Student: The target is a bacterial TetR family transcriptional regulator: MVRPQEFNTAEVLDKALGLFLRKGFEATSMSDLLAATGLSRSSLYAAFGGKRDLFLAAFDAYRAERTAALNRSLDSRPARAAIEAFFRSIIDTAHGREPSCGCMSTNQAVELAPHDAGIRERIAADFQAIEDAFCRTIARGQAEGSIAPARDARAIARLLVVAFPGFQVMVRAGADPVRLDAALKELLTLLGEVPFRPAV

The starting binder is a nanobody, numbered sequentially along its chain: QVQLVESGGGLVQPGGSLRLSCAASGFSIIFFSMNWYRQVPGQGLEWVTSIILDIAIEYADSVKGRFTVSRDNPKSTVSLQMNSLKPEDTGVYYCMAERLVLRPEEHWGQGTQVTVSS

Modelled complex:
Amino acid sequence: MVRPQEFNTAEVLDKALGLFLRKGFEATSMSDLLAATGLSRSSLYAAFGGKRDLFLAAFDAYRAERTAALNRSLDSRPARAAIEAFFRSIIDTAHGREPSCGCMSTNQAVELAPHDAGIRERIAADFQAIEDAFCRTIARGQAEGSIAPARDARAIARLLVVAFPGFQVMVRAGADPVRLDAALKELLTLLGEVPFRPAV
Amino acid sequence: QVQLVESGGGLVQPGGSLRLSCAASGFSIIFFSMNWYRQVPGQGLEWVTSIILDIAIEYADSVKGRFTVSRDNPKSTVSLQMNSLKPEDTGVYYCMAERLVLRPEEHWGQGTQVTVSS
């Protein structure tokens, strides 16, 4: 006989994601998860199947929110400013009072993707979604004259996708924000300095 | 039982600083974008700053360079460090949490008063 579910799935996923983001997948024990979620071992296994399945559920939920937020942010402002704001937010976490937990997708690209095809597939989809969003945004900036038209939008987007995990890793490793600001300045030269705009 | 509670408001002289805190209870903020708004006397509600997950941090032009927002997901708190305060910054500051996909929802705090005057 199956017992009724006695917990809020979203609340369990929130707590699990917090642990996985702080400690990583391997370092998070089932005991840690039971303590954080308040579930019995039998309830957690019945609802999610185990540690990896709970991680995947939490990861998928986080990815969905992140994708929606990314698209909203990139669409809500001038193209160049939107791309800069994305990278600036990564660097700004280095100014926080608490140690950076990093980015779940970047962290799992390092920890689990080499050993888990399901994680690899999810991370590849994430990076592709970000590349597509950047490409669309850069193309918009080129059309409106705020981003130089000389370079191919897809090519720039691919470089940015390679770059942002580097910033994430450096921030998590405690890199100096001044150093990261300088690197971002150079990276953004890919967007050019030239508006296609006549003098007024 | 879902609640956001702001704190840290008060009276401060121009040029001074305050640090506001927003504590969430009854939910975790990790899936939420976190926002600060302010109600300025004689004006409507004004957006101040947002932390959009791990995607972007955005500031209204009137506060850029003076205000810094941060979040602590494990503690379910958001902080707003306000430096170089001006009389124009006077108002009731509200914390707002929003989520778009998993279960769309929006939570508002009750506000904390910030007064900047001589």

How does it sit?

Tutor: It lies across the target's helices. In CDR1, I30 and F31 meet a patch around target L17. CDR2 reaches target Y62, R66, F86 and S89, while the CDR3 backbone hydrogen-bonds to target E65. Binder E58 and E98 form salt bridges with target R77 and R72, respectively. All structures and binding effects here are computed, so however plausible, they remain unmeasured.

Student: The first variant has L53->G, A56->G and E58->I in CDR2. L53 touches target E65, R66 and A69, A56 touches A85, and E58 bonds to S73 and R77. How does predicted recognition change?

Tutor: It worsens, and no reliable binding arrangement emerges. Glycines may loosen the loop, and isoleucine cannot form a salt bridge, but those effects are inseparable here.

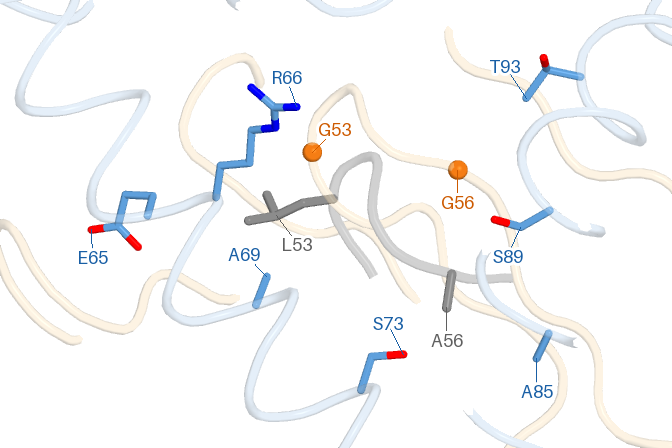
L53->G and A56->G near target E65, R66, A69 and A85, with old side chains gray, new ones orange and target residues blue. Throughout, dashed lines are the polar contacts of just the one model drawn; the text goes by what most predictions agree on, which may be fewer bonds.

Student: Is predicted binding worse or better with A56->L alone, at that contact with target A85?

Tutor: Better, making this the current lead. Leucine reaches target F86 and S89, probably filling space that alanine leaves empty.

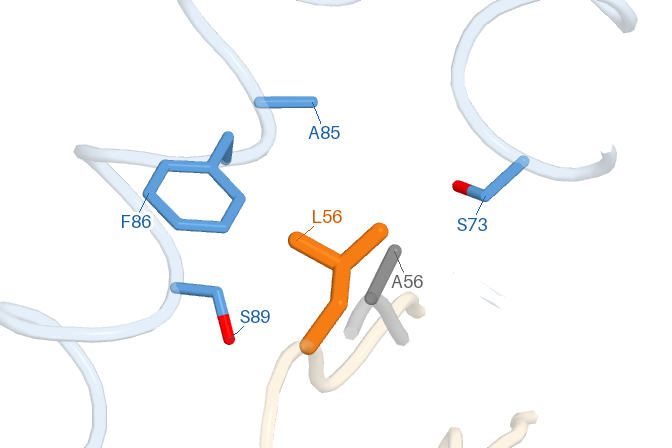
A56->L beside target A85, F86 and S89.

Student: Next are S28->T, S33->K and L102->A. S28 touches target D14, S33 grazes A69, and L102 rests against A10, L13 and A61. Would modelled binding get stronger?

Tutor: No, it would weaken. T28 still meets target D14, but K33 finds no stable partner, and A102 keeps only its backbone bond to E65. Lost nonpolar contact may contribute.

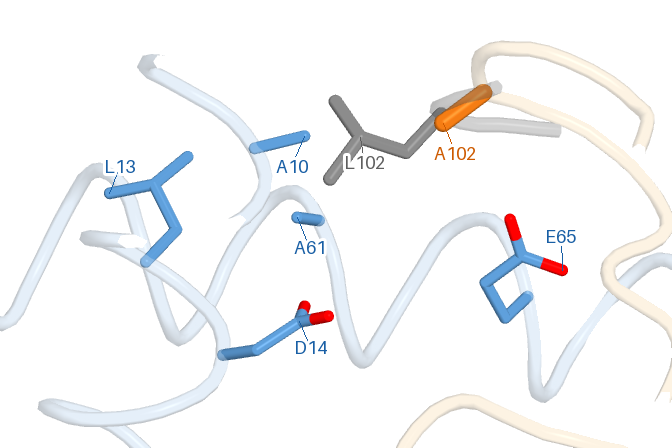
L102->A near target A10, L13, A61 and E65.

Student: In CDR3, L100 lies against target A68, A69 and R72, its backbone bonded to E65. Would L100->V bind any differently from the current lead?

Tutor: Yes, more weakly in the prediction. Valine only brushes target E65 and R72, and binder E98 loses its salt bridge. A shorter side chain, branched near the backbone, probably cannot span this site.

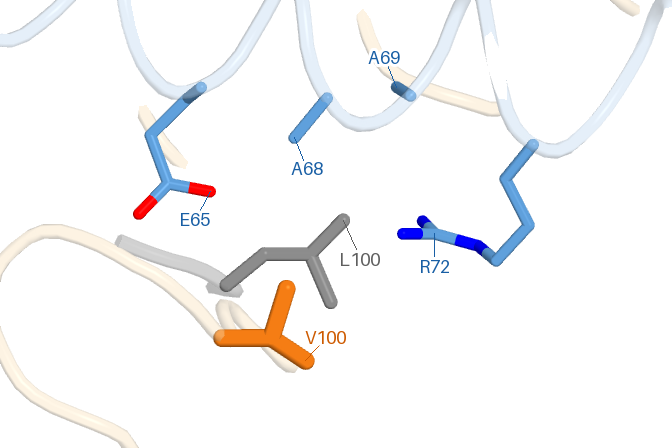
L100->V beside target E65, A68, A69 and R72.

Student: Would I30->W, F31->M and I57->N strengthen the grip? I30 touches target L17, L21 and Y62; F31 spans L13, D14, L17, A61, Y62 and E65; and I57's backbone bonds to S89.

Tutor: Yes, predicted binding strengthens, and this becomes the current lead. W30 covers target G18 and L21, M31 sits against L13, L17 and A61, and N57 keeps the backbone bond. Glycine's lack of a side chain may make room for tryptophan, though the credit belongs to the set.

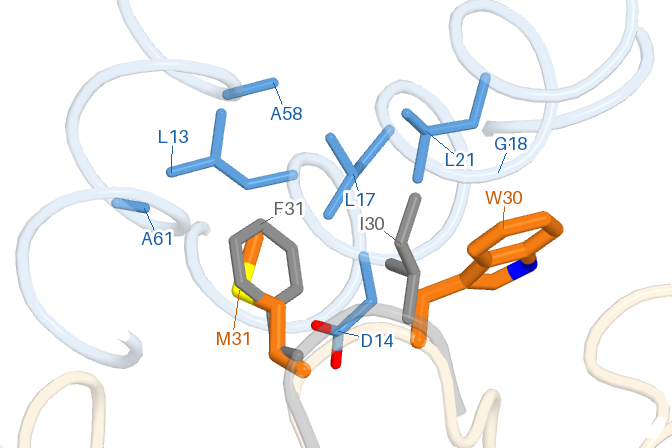
I30->W and F31->M near target L13, L17, G18, L21 and A61.

Student: V101 touches target A64 and E65, with a backbone bond to the latter. Does V101->Y tighten or loosen the modelled complex?

Tutor: It loosens it. Tyrosine keeps those contacts, while binder L102 loses target L13. The ring might nudge the loop, but the contacts offer no clear explanation.

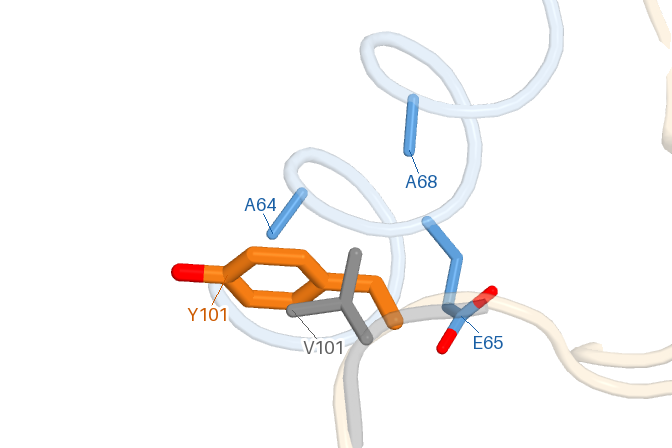
V101->Y beside target A64, E65 and A68.

Student: Suppose V101->Y comes with D54->V and E58->S. D54 hydrogen-bonds to target Y62, and E58 bonds to S73 and R77. What happens to recognition?

Tutor: It is predicted to worsen greatly. V54 loses target Y62 and just grazes G102, S58 trades the R77 salt bridge for a hydrogen bond, and Y101 still meets A64 and E65. The CDR2 losses plausibly add to the tyrosine's cost.

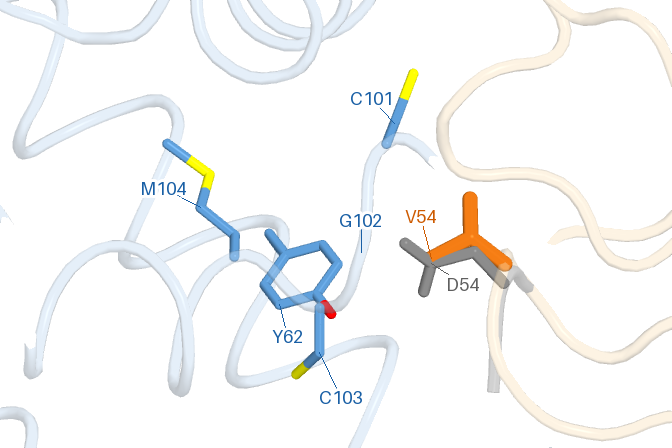
D54->V near target Y62, G102 and C103.

Student: Now consider I55->F, N57->I and R103->P. I55 touches target R66, N57's backbone bonds to S89, and R103 skims N8 and A10. Is predicted binding worse or better?

Tutor: Better, so the current lead takes all three. F55 contacts target R66, A69, L70 and F86, I57 retains the backbone bond, and P103 hardly meets the target. Binder S28 also gains hydrogen bonds to target E11 and D14. An aromatic ring plausibly suits that largely nonpolar pocket, although its effect is not isolated.

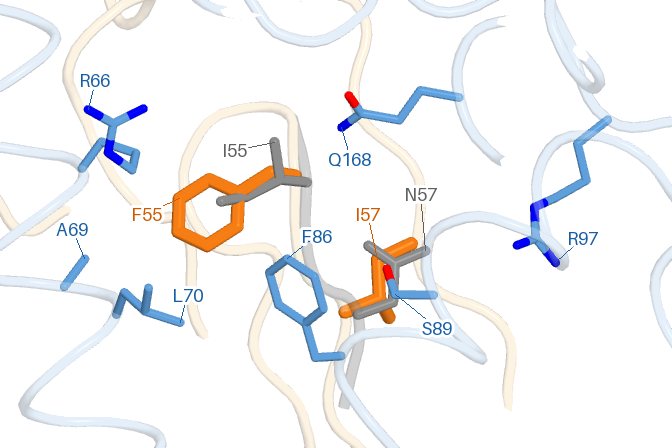
I55->F and N57->I near target R66, A69, L70, F86 and S89.

Student: D54 bonds to target Y62, I57 to S89, and L100 to E65 while covering A68, A69 and R72. Would D54->L, I57->F and L100->M make binding stronger?

Tutor: No, predicted binding stays about the same, and the current lead stands. L54 touches target Y62 without the hydrogen bond, F57 adds contact with S89, and M100 keeps leucine's partners. Nonpolar contact may offset the lost bond.

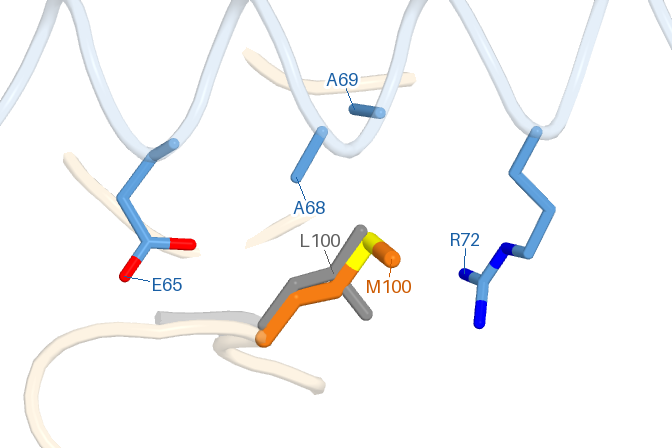
L100->M near target E65, A68, A69 and R72.

Student: F32 in CDR1 only grazes target D14. Would F32->D make any difference?

Tutor: Yes, the model has it binding more weakly. D32 puts a negative charge near target D14. Repulsion probably outweighs the salt bridges that binder R99 gains with target E11 and D14.

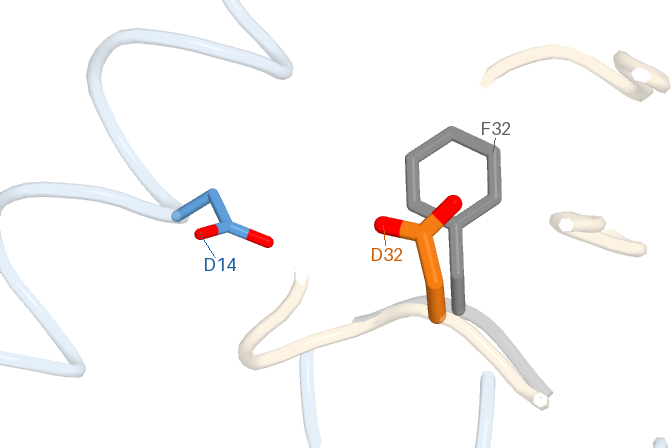
F32->D beside target D14.

Student: Would L53->P, Y59->M and R99->V improve the grip? L53 touches target E65 and R66, Y59 has no lasting contact, and R99 touches E65.

Tutor: No, the predicted grip weakens. P53 only brushes target R66 and A69, M59 has no steady partner, and V99 still meets E65. Proline may distort CDR2, since binder F55 loses target L70 and binder E58 loses its salt bridge.

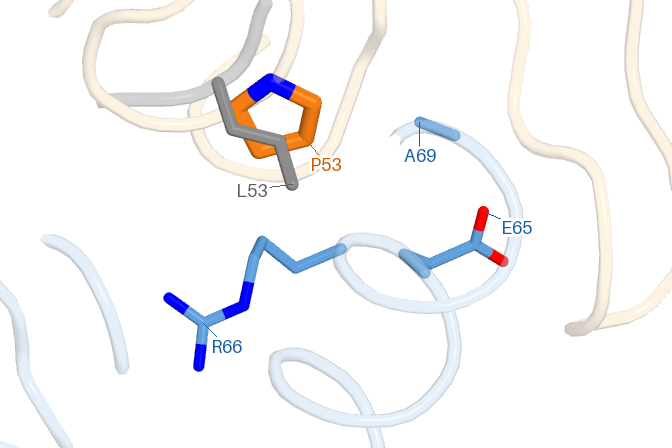
L53->P near target E65, R66 and A69.

Student: Does L100->M alone, at the site formed by target E65, A68, A69 and R72, tighten or loosen the modelled complex?

Tutor: Neither, so leucine stays. Methionine makes the same contacts, apparently supplying the reach that valine lacks.

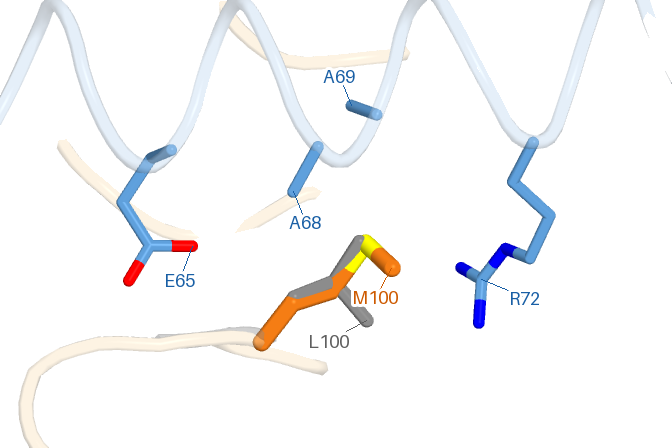
L100->M against target E65, A68, A69 and R72.

Student: How do S28->R, M31->Q and I52->L alter recognition? S28 bonds to target E11 and D14, M31 nestles among L13, D14, L17, A58, A61 and Y62, and I52 skims A69 and S73.

Tutor: Predicted recognition worsens sharply. R28 touches target D14 but loses the hydrogen bonds, Q31 makes only glancing contacts, and L52 rests on A69. Binder W30 also loses target R22 and C101. Polar glutamine probably suits methionine's greasy pocket poorly, though it isn't tested alone.

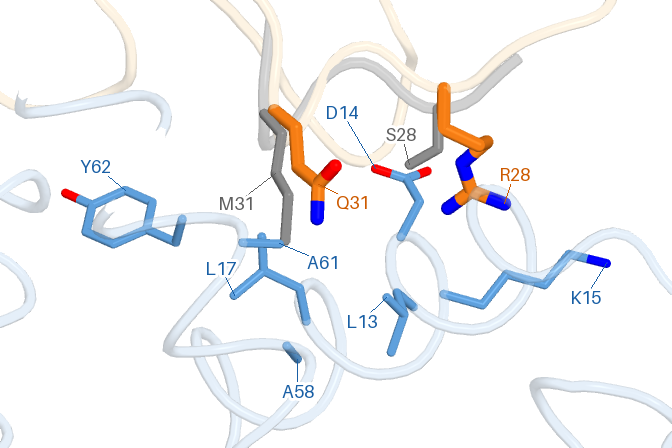
M31->Q and S28->R near target L13, D14, K15, L17 and A61.

Student: F27 brushes target E11, D54 bonds to Y62, and L102 touches A61 and bonds to E65. Is predicted binding worse or better with F27->Y, D54->L and L102->F?

Tutor: Neither, so none is kept. Y27 remains peripheral, L54 touches target Y62, and F102 adds T9, A10 and L13. Lost hydrogen bonds at binder positions 28 and 54 may cancel that gain.

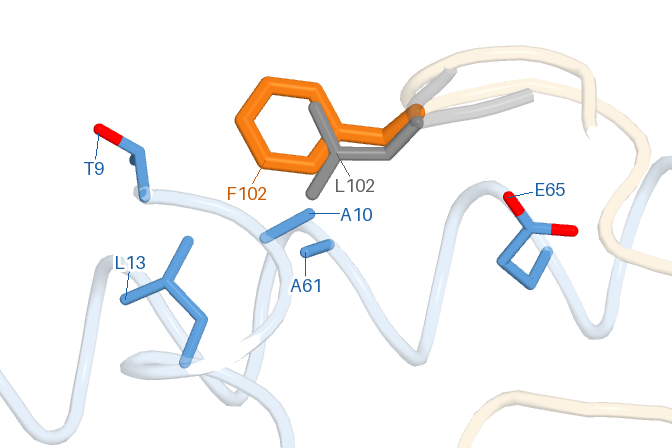
L102->F near target T9, A10, L13 and A61.

Student: W30 now contacts target D14, G18, L21, R22 and C101, while D54 bonds to Y62 and I57 to S89. Would W30->E, D54->V and I57->Q strengthen binding?

Tutor: No, it is predicted to weaken greatly, with no dependable placement on the target. That leaves no contacts to read, but replacing a broad ring with an acid near target D14 could be costly, as could valine at 54.

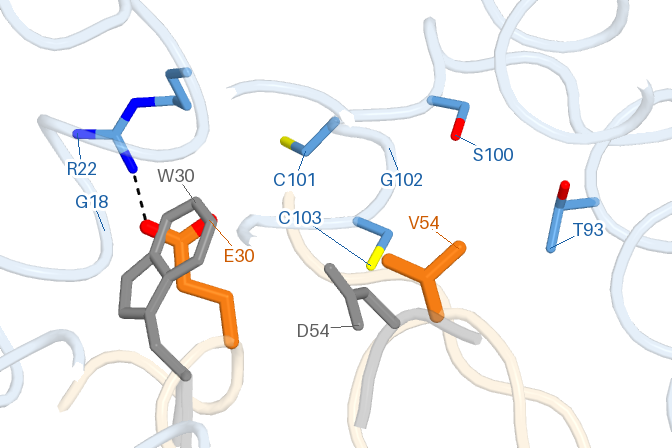
W30->E and D54->V near target G18, R22, C101 and G102.

Student: Would W30->I, F55->I and V101->T bind differently? W30 covers that same patch, F55 meets target R66, A69, L70 and F86, and V101 touches A64 and E65.

Tutor: Yes, more weakly in the model. I30 touches target D14, L17 and L21, and I55 keeps only R66 and L70. T101 adds a hydrogen bond to target E65, which apparently cannot make up for the smaller side chains.

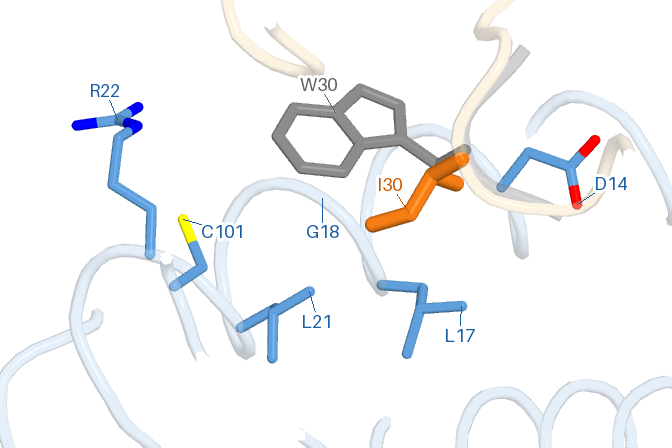
W30->I near target D14, L17, G18, L21 and R22.

Student: Would W30->S, M31->L and R99->K strengthen the grip? W30 spans target D14 to R22, M31 occupies the pocket by L13 and A58, and R99 touches E65.

Tutor: No, the computed grip weakens. S30 touches only target L17, and L31 misses L13 and A58, while K99 forms a salt bridge with D14. The lost packing probably matters more than the added charge pair.

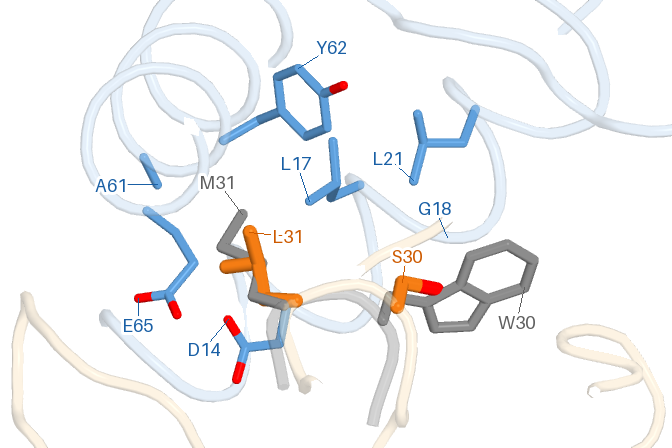
M31->L and W30->S near target D14, L17, L21, A61 and Y62.

Student: Which design is best overall?

Tutor: The current lead, with I30->W, F31->M, I55->F, A56->L and R103->P. It has a confidently modelled interface and is predicted to bind far better than the start.

Its sequence is: QVQLVESGGGLVQPGGSLRLSCAASGFSIWMFSMNWYRQVPGQGLEWVTSIILDFLIEYADSVKGRFTVSRDNPKSTVSLQMNSLKPEDTGVYYCMAERLVLPPEEHWGQGTQVTVSS

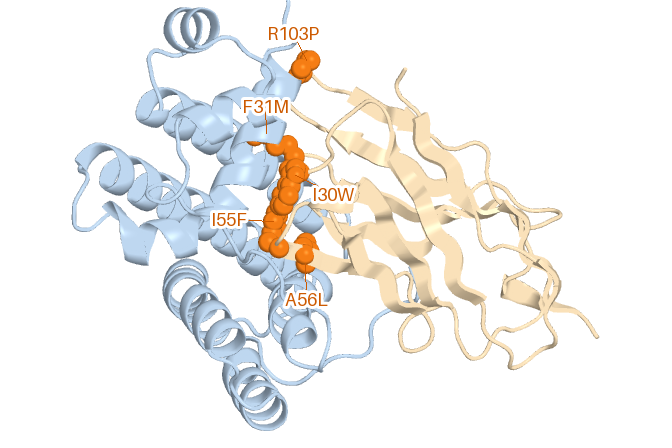
The whole final complex, with the target pale blue, the binder pale orange and side chains that differ from the start as orange spheres.

Student: What does this target want from a binder?

Tutor: The predictions favor large nonpolar side chains on its helices: W30 over target G18 and L21, M31 by L13 and A61, and F55 against L70 and F86, though these gains come in combination with other mutations. Leucine at binder 56 helps on its own. Binder 100 suits leucine or methionine, and 54 accepts aspartate or leucine beside target Y62.

They also favor keeping the hydrogen bonds from binder S28, the CDR3 backbone bonds to target E65, and the salt bridges from binder E58 and E98 to target R77 and R72. They argue against aspartate at binder 32, near target D14, and against valine at 100 or tyrosine at 101. On evidence from combined mutations only, they also discourage small or polar residues at 30, glutamine at 31, glycine or proline at 53, valine at 54 and alanine at 102.